Minibinder mutations against 7,8-dihydroneopterin aldolase

The target is 7,8-dihydroneopterin aldolase from Chloroflexota.

Target sequence: MSTDAISLIGIVVYGYHGARPEERSLGQRFVVDIDLDLDLTEPSTSDELSDTVNYSEVYQVVTDVLHGPSVNLLETLAGAIANTLLSRFLQIEHAHVRIAKPGVAIAGAILKESAVRVTRSKKDINR

Starting binder: SSEEEEKAYEASKNLLKPLAKQLNDLAQVLEDAGDEESLAITDKLIAAVVEIYKAVVEEHEKQ

This is the structural model for those sequences.
Amino acid sequence: MSTDAISLIGIVVYGYHGARPEERSLGQRFVVDIDLDLDLTEPSTSDELSDTVNYSEVYQVVTDVLHGPSVNLLETLAGAIANTLLSRFLQIEHAHVRIAKPGVAIAGAILKESAVRVTRSKKDINR
Amino acid sequence: SSEEEEKAYEASKNLLKPLAKQLNDLAQVLEDAGDEESLAITDKLIAAVVEIYKAVVEEHEKQ
Repeated sequence: MSTDAISLIGIVVYGYHGARPEERSLGQRFVVDIDLDLDLTEPSTSDELSDTVNYSEVYQVVTDVLHGPSVNLLETLAGAIANTLLSRFLQIEHAHVRIAKPGVAIAGAILKESAVRVTRSKKDINR
Repeated sequence: SSEEEEKAYEASKNLLKPLAKQLNDLAQVLEDAGDEESLAITDKLIAAVVEIYKAVVEEHEKQ
């Protein structure tokens, strides 16, 4: 099992997700961190973009999901991103997706963030 | 509810959406700059906008 990884950290997307009507109407920023476990031996040797996972394509998956139809849960968004990445890039062994809602208000207090982290493998998407 | 009440309700929601967007954009700028004090104030403003939205919706639902 390789310990190599590709990371995209701090992707900010404005979206209209949440279980509350105000979240679906007003929207808010979401911060997404992606870590992809894969063997990077071939691209590190060939220096060919086609041999690795293209950062721009990963970013597009994130934005497509976040700009898509509203969902209730961060878990849903994170799972959708992870599953999509695994389906599109066969070389990914594990996809780790963290999504945060910064500045969440709870009962008179403001949290720095509320977040979930999801991990998926190829076995998960075929089940 | 009357026609005037419906127009005010829709106008309120239509004004609140861009306000929330602008405050969220400001919060990101302040976070990137490391201005934690201004960010905390901005997050309170976002929470207040959310409370206004909730109040507008609750008042409309009483009709």

All structures and binding effects here are computed estimates that would need confirming by experiment.

The first mutant is V49A/K54I; binding to the target drops sharply, per the model. In the starting baseline, binder Val49 grazes target Leu26 and binder Lys54 rests against target Glu22. The mutant cannot be placed reliably, so its contacts offer no explanation.

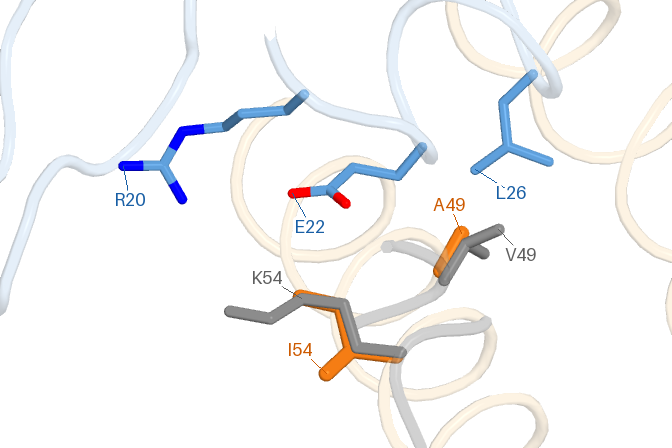
K54I and V49A by target Arg20, Glu22 and Leu26, with old side chains gray, new ones orange and target residues blue. Only one of the repeated predictions is pictured each time, with dashes for its possible hydrogen bonds; the description keeps to bonds found in a majority of the models.

A47Y/Y53K is predicted to bind much more weakly than the baseline. Binder Ala47 is peripheral, but Tyr53 covers target Glu22, Ser25 and Leu26 and hydrogen-bonds to Ser25. No dependable pose emerges, perhaps because a flexible lysine cannot replace that broad ring.

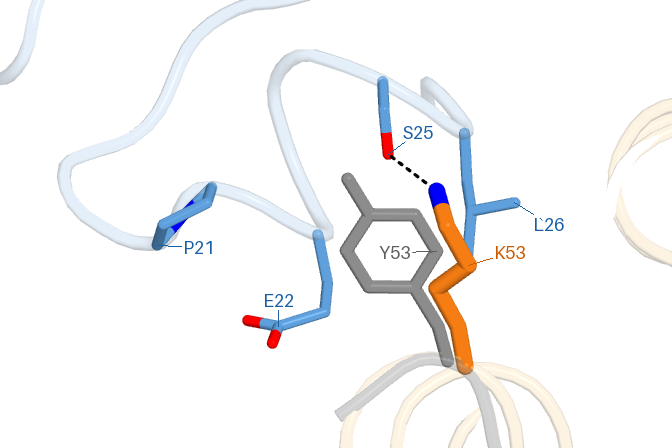
Y53K with target Pro21, Glu22, Ser25 and Leu26.

L16N/Q28L/V49A presumably makes the binder far inferior to the baseline, and leaves its position uncertain. Binder Leu16 and Val49, both at the edge of target Leu26, become less hydrophobic. Binder Gln28 lies against target Val12 and hydrogen-bonds to target Arg29, a bond that a leucine side chain cannot make.

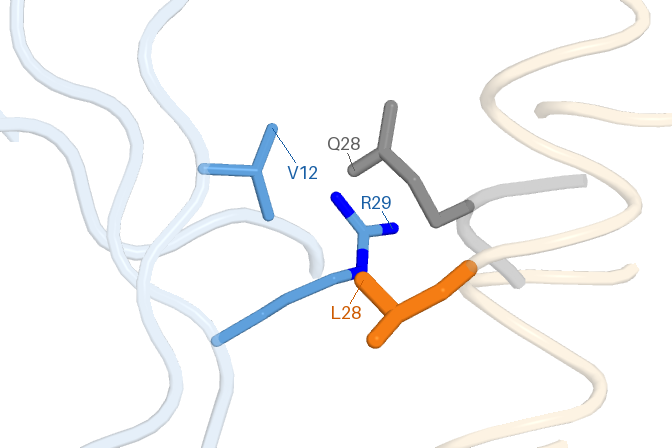
Q28L, laid onto the earlier design's pose, with target Val12 and Arg29.

The modelled interface of L16F/K44F is likely worse than the baseline's. Bulky rings replace binder Leu16, beside target Leu26, and binder Lys44, against target Ile110. Both neighbors are hydrophobic, but with no trustworthy pose the cause remains open.

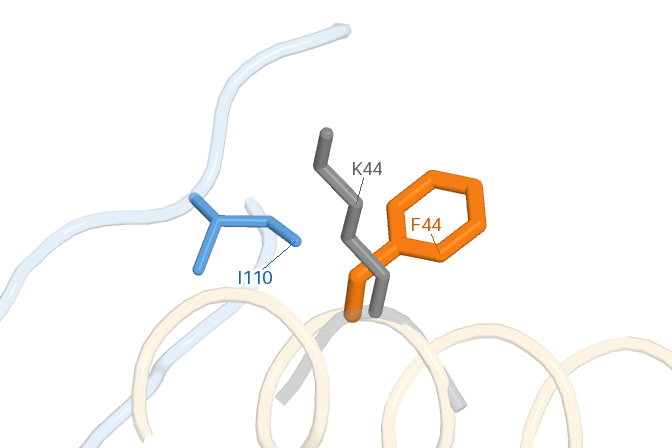
K44F with target Ile110.

With K13I/N24H, predicted binding rises. Binder Ile13 only brushes target Ser25. Binder His24 keeps the asparagine's contacts with target Tyr14, Gln28 and the Arg29 backbone, and adds another hydrogen bond to Arg29. Nearby, binder Lys17 and Ala20 loosen their hold, while Lys54 forms a salt bridge with target Glu22. Histidine's flat, polar ring plausibly suits this strand surface, though its effect is not isolated. Both mutations enter the baseline.

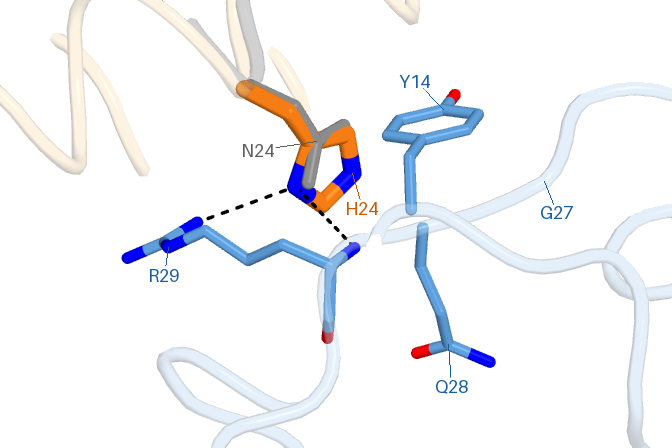
N24H with target Tyr14, Gly27, Gln28 and Arg29.

Against the new baseline, A27T/K54Q is computed to be weaker. Binder Thr27 gains a hydrogen bond to target Arg29 as His24 loses one, so the two may compete. Binder Gln54 trades the salt bridge with target Glu22 for a hydrogen bond. Packing grows around target Pro21, Ser25 and Leu26 but disappears at Ile110.

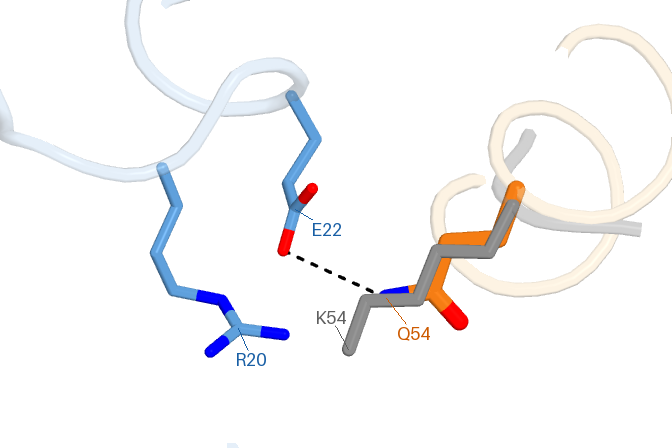
K54Q with target Arg20 and Glu22.

A20N/Y53W presumably makes a binder superior to the baseline. Where alanine hardly reached the target, binder Asn20 packs against target Leu26 and hydrogen-bonds to Tyr14 and the backbone of Leu26 and Gly27. Binder Trp53 keeps the tyrosine's contacts, extends to target Pro21 and hydrogen-bonds to Ser25. An amide suits exposed backbone and a larger ring covers more helix, so either could contribute. Both are carried forward.

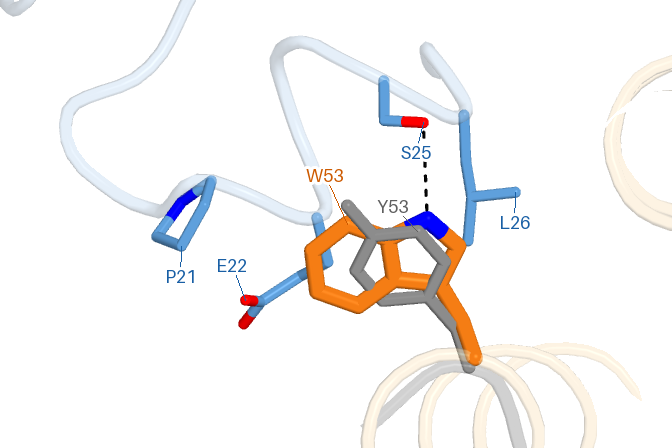
Y53W with target Pro21, Glu22, Ser25 and Leu26.

The interface of K21W/W53K/K54R is expected to be much worse than the baseline's, and no clear pose forms. The mutations alter binder Lys21 on target Tyr14, Lys54 at target Glu22, and Trp53 across the target helix. This second poor result with Lys53 points toward the missing ring, although other mutations accompany it both times.

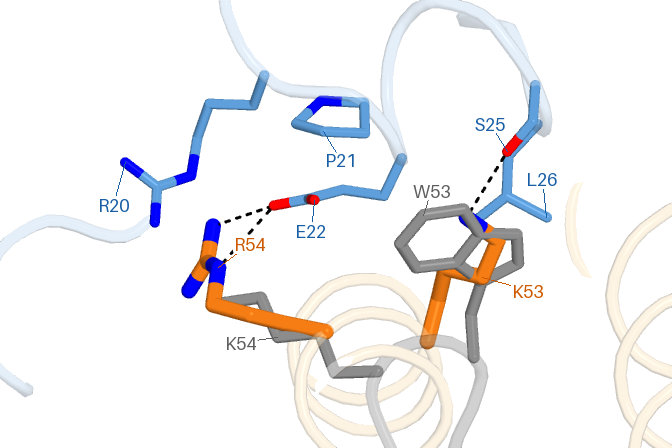
W53K and K54R with target Arg20, Pro21, Glu22, Ser25 and Leu26.

With L39K/K54R, binding drops in the model. Binder Lys39 puts a positive charge near target Arg29, which leucine only skimmed. Binder Arg54 keeps the salt bridge to target Glu22 but approaches target Arg20. Repulsion at either site is a reasonable explanation.

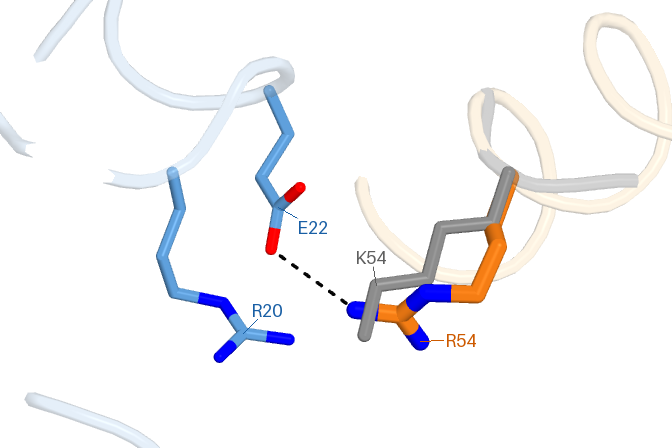
K54R with target Arg20 and Glu22.

K17L/H24N is predicted to be far weaker than the baseline. Binder Leu17 packs against target Leu26, which lysine scarcely reached. Binder Asn24 retains the contacts with target Tyr14, Gln28 and the Arg29 backbone, but lacks histidine's packing and second hydrogen bond on Arg29. That loss may matter, though the leucine could also be responsible.

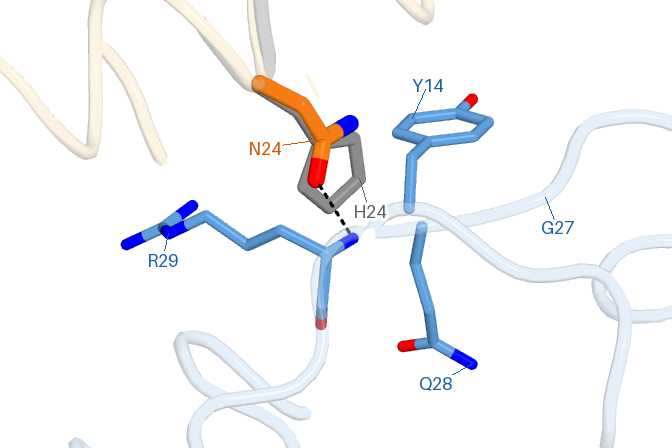
H24N with target Tyr14, Gly27, Gln28 and Arg29.

V29F/L30Y/E37K/I41E presumably improves on the baseline's binding. None of these binder positions touches the target consistently, before or after. Binder Lys44 even leaves target Ile110, and Lys54 loses its salt bridge to target Glu22, so contacts do not explain the gain. All four mutations join the baseline.

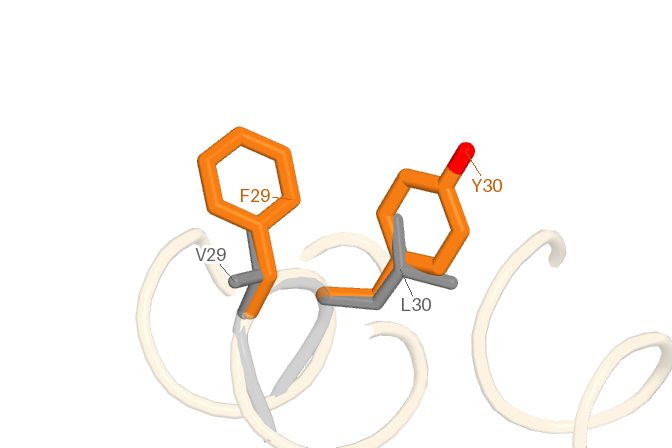
V29F and L30Y, with no target residue close enough to draw.

The computed interface of E4A/L15A/L19R is likely better than the baseline's. These positions on the binder's first helix make no lasting target contact in either form. Alanine and arginine favor helices, so an indirect effect on the fold is possible, but that is conjecture. This mutant becomes the baseline.

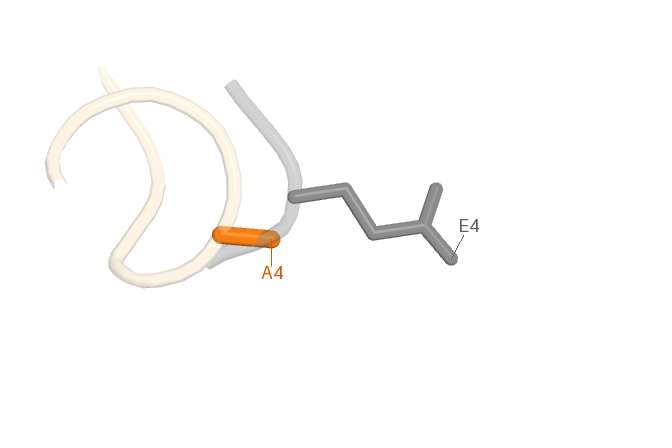
E4A, with no target residue close enough to draw.

With K17L/K21F/E31L, modelled binding falls steeply. Binder Leu17 packs against target Leu26, and Phe21 takes over the lysine's contact with target Tyr14. Binder Leu31, however, gives up glutamate's salt bridge to target Arg29, and His24 loses its bond to that residue's backbone. Hydrophobic contact seems a poor exchange for these polar links, although Leu17 has now appeared in two large declines.

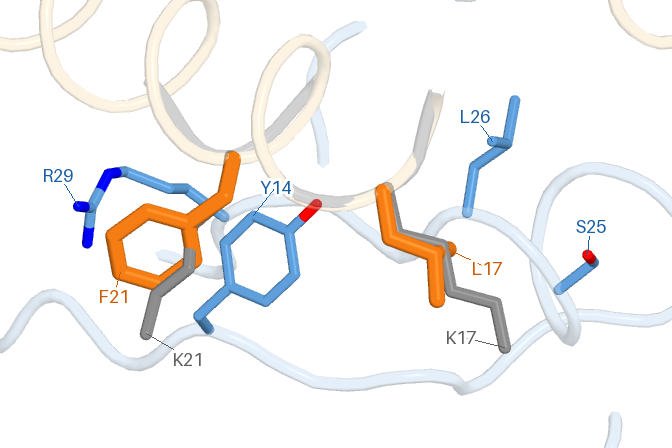
K17L and K21F with target Tyr14, Ser25, Leu26 and Arg29.

H24N/S38G/D43E/W53Y is predicted to be weaker than the baseline. Binder Asn24 keeps both hydrogen bonds to target Arg29 this time but again fails to pack against it, and Tyr53 lacks tryptophan's bond to target Ser25. Binder Glu43 gains a salt bridge to Arg29, while Gly38, away from the target, may loosen the second helix. The individual effects cannot be separated.

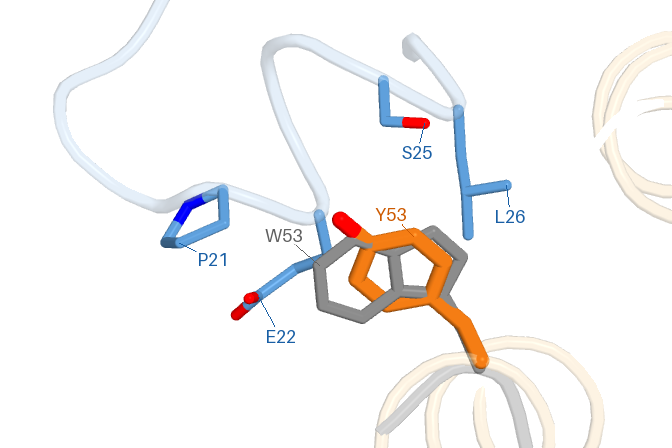
W53Y with target Pro21, Glu22, Ser25 and Leu26.

A4E/N20A/A40V/D43Q presumably leaves the binder far inferior to the baseline, with no reliable placement. Binder positions 4 and 40 were off the interface, and Asp43 only skimmed target Gly103 and Ile110. The likeliest cause is the loss of binder Asn20, since alanine cannot supply its hydrogen bonds to target Tyr14, Leu26 and Gly27.

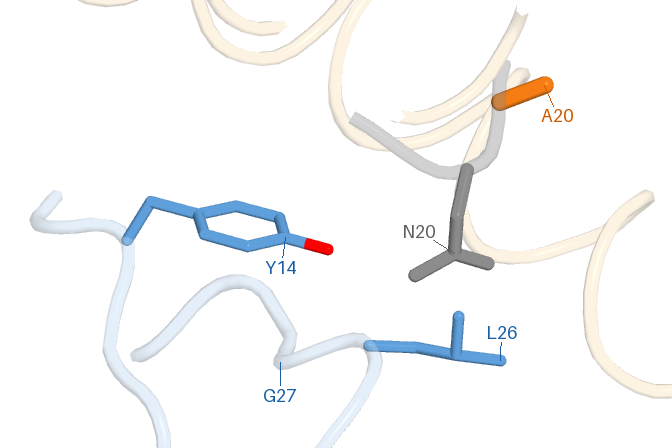
N20A with target Tyr14, Leu26 and Gly27.

The interface of N20M/Q28E/W53V is expected to be far worse than the baseline's. Binder Met20 still touches target Leu26 but loses the amide's hydrogen bonds, and the small Val53 misses target Pro21 and Ser25. Despite their attractive charges, binder Glu28 and Glu31 both fail to engage target Arg29. Binder Asp43 pairs with it instead, but this and minor packing changes apparently do not compensate.

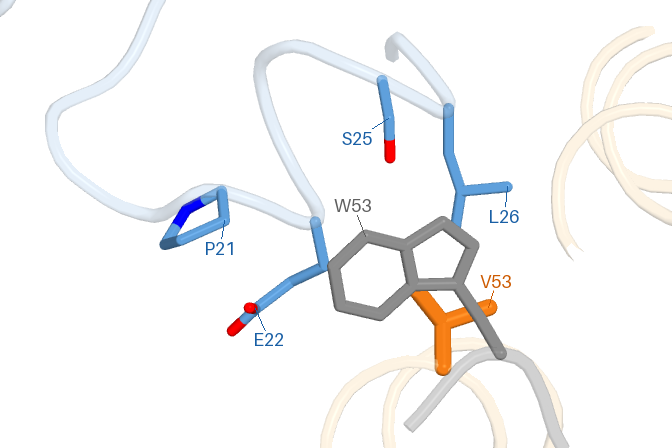
W53V with target Pro21, Glu22, Ser25 and Leu26.

With V50T/K54I, binding holds about steady, per the model. Binder Thr50 sits against target Glu22 as the similarly shaped valine did, and Ile54 packs where lysine now makes only a glancing contact. This tolerance casts suspicion on V49A in the first mutant, though the baseline has since changed. Neither mutation is kept.

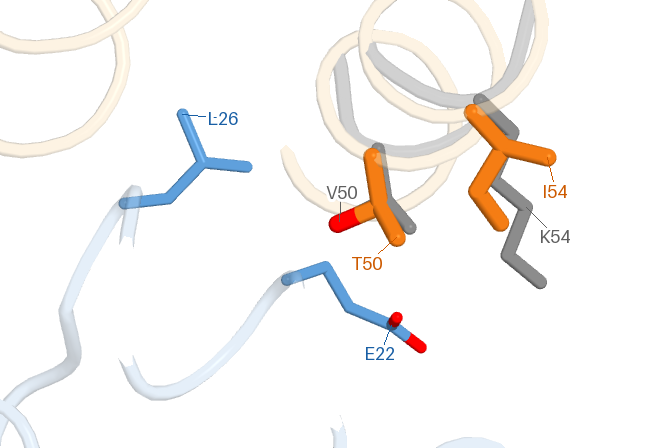
V50T and K54I with target Glu22 and Leu26.

N14Q/D43E is computed to be roughly equivalent to the baseline, which stays. Binder position 14 remains off the interface, while the longer Glu43 forms a salt bridge to target Arg29. That arginine already has several partners in the baseline, so another may add little.

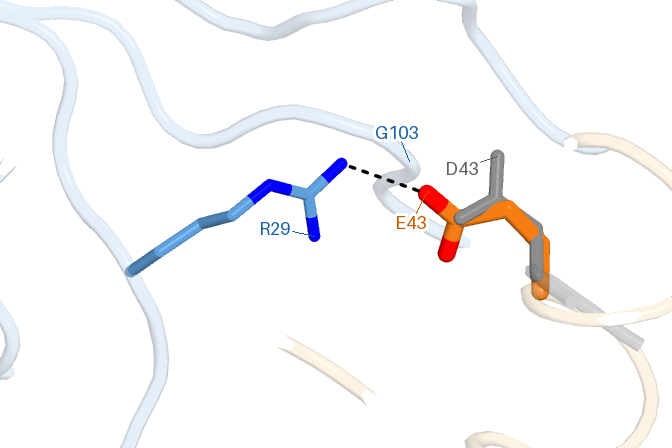
D43E with target Arg29 and Gly103.

D43E/I52T presumably puts the binder on par with the baseline, and is not retained. Binder position 52 has no stable target contact with either side chain. Binder Glu43 again bridges to target Arg29 without an evident benefit.

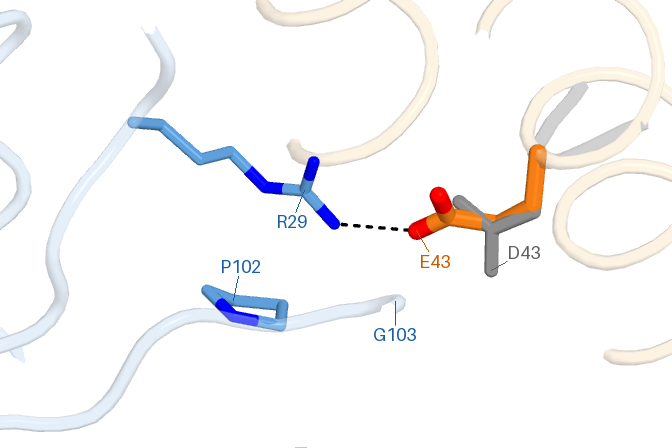
D43E with target Arg29, Pro102 and Gly103.

The best design overall combines K13I/N24H, A20N/Y53W, V29F/L30Y/E37K/I41E and E4A/L15A/L19R. It has a confidently modelled interface and is predicted to bind far better than the starting design.

Final binder: SSEAEEKAYEASINALKPRNKQLHDLAQFYEDAGDEKSLAETDKLIAAVVEIWKAVVEEHEKQ

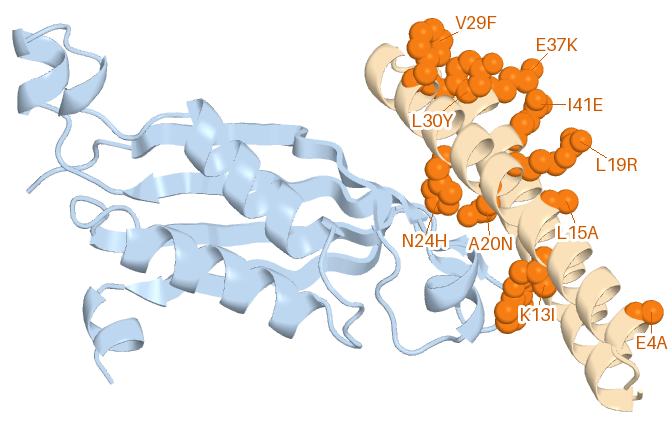
The final complex, with the target pale blue, the binder pale orange and side chains that differ from the start as orange spheres.

The predictions favor a binder whose first helix presents polar side chains to the target's strands and loop. Binder Asn20 supplies an amide for target Tyr14 and the backbone of Leu26 and Gly27, while binder Lys21 lies against Tyr14. Binder His24 offers a hydrogen-bonding ring to target Arg29, supported by a neutral amide at Gln28 and a negative charge at Glu31. On the second helix, the favored residue at 53 is a large aromatic, tryptophan, spanning target Pro21, Glu22, Ser25 and Leu26, with valine or threonine at 50 against Glu22.

The predictions argue against small or charged residues at binder position 53, nonpolar ones at 20, 28 or 31, leucine at 17, alanine at 49, and added positive charge near target Arg20 or Arg29. They show no clear benefit from an extra salt bridge to Arg29, yet two gains come from positions outside the interface. Every mutant carries several mutations, so each single-residue preference remains an inference.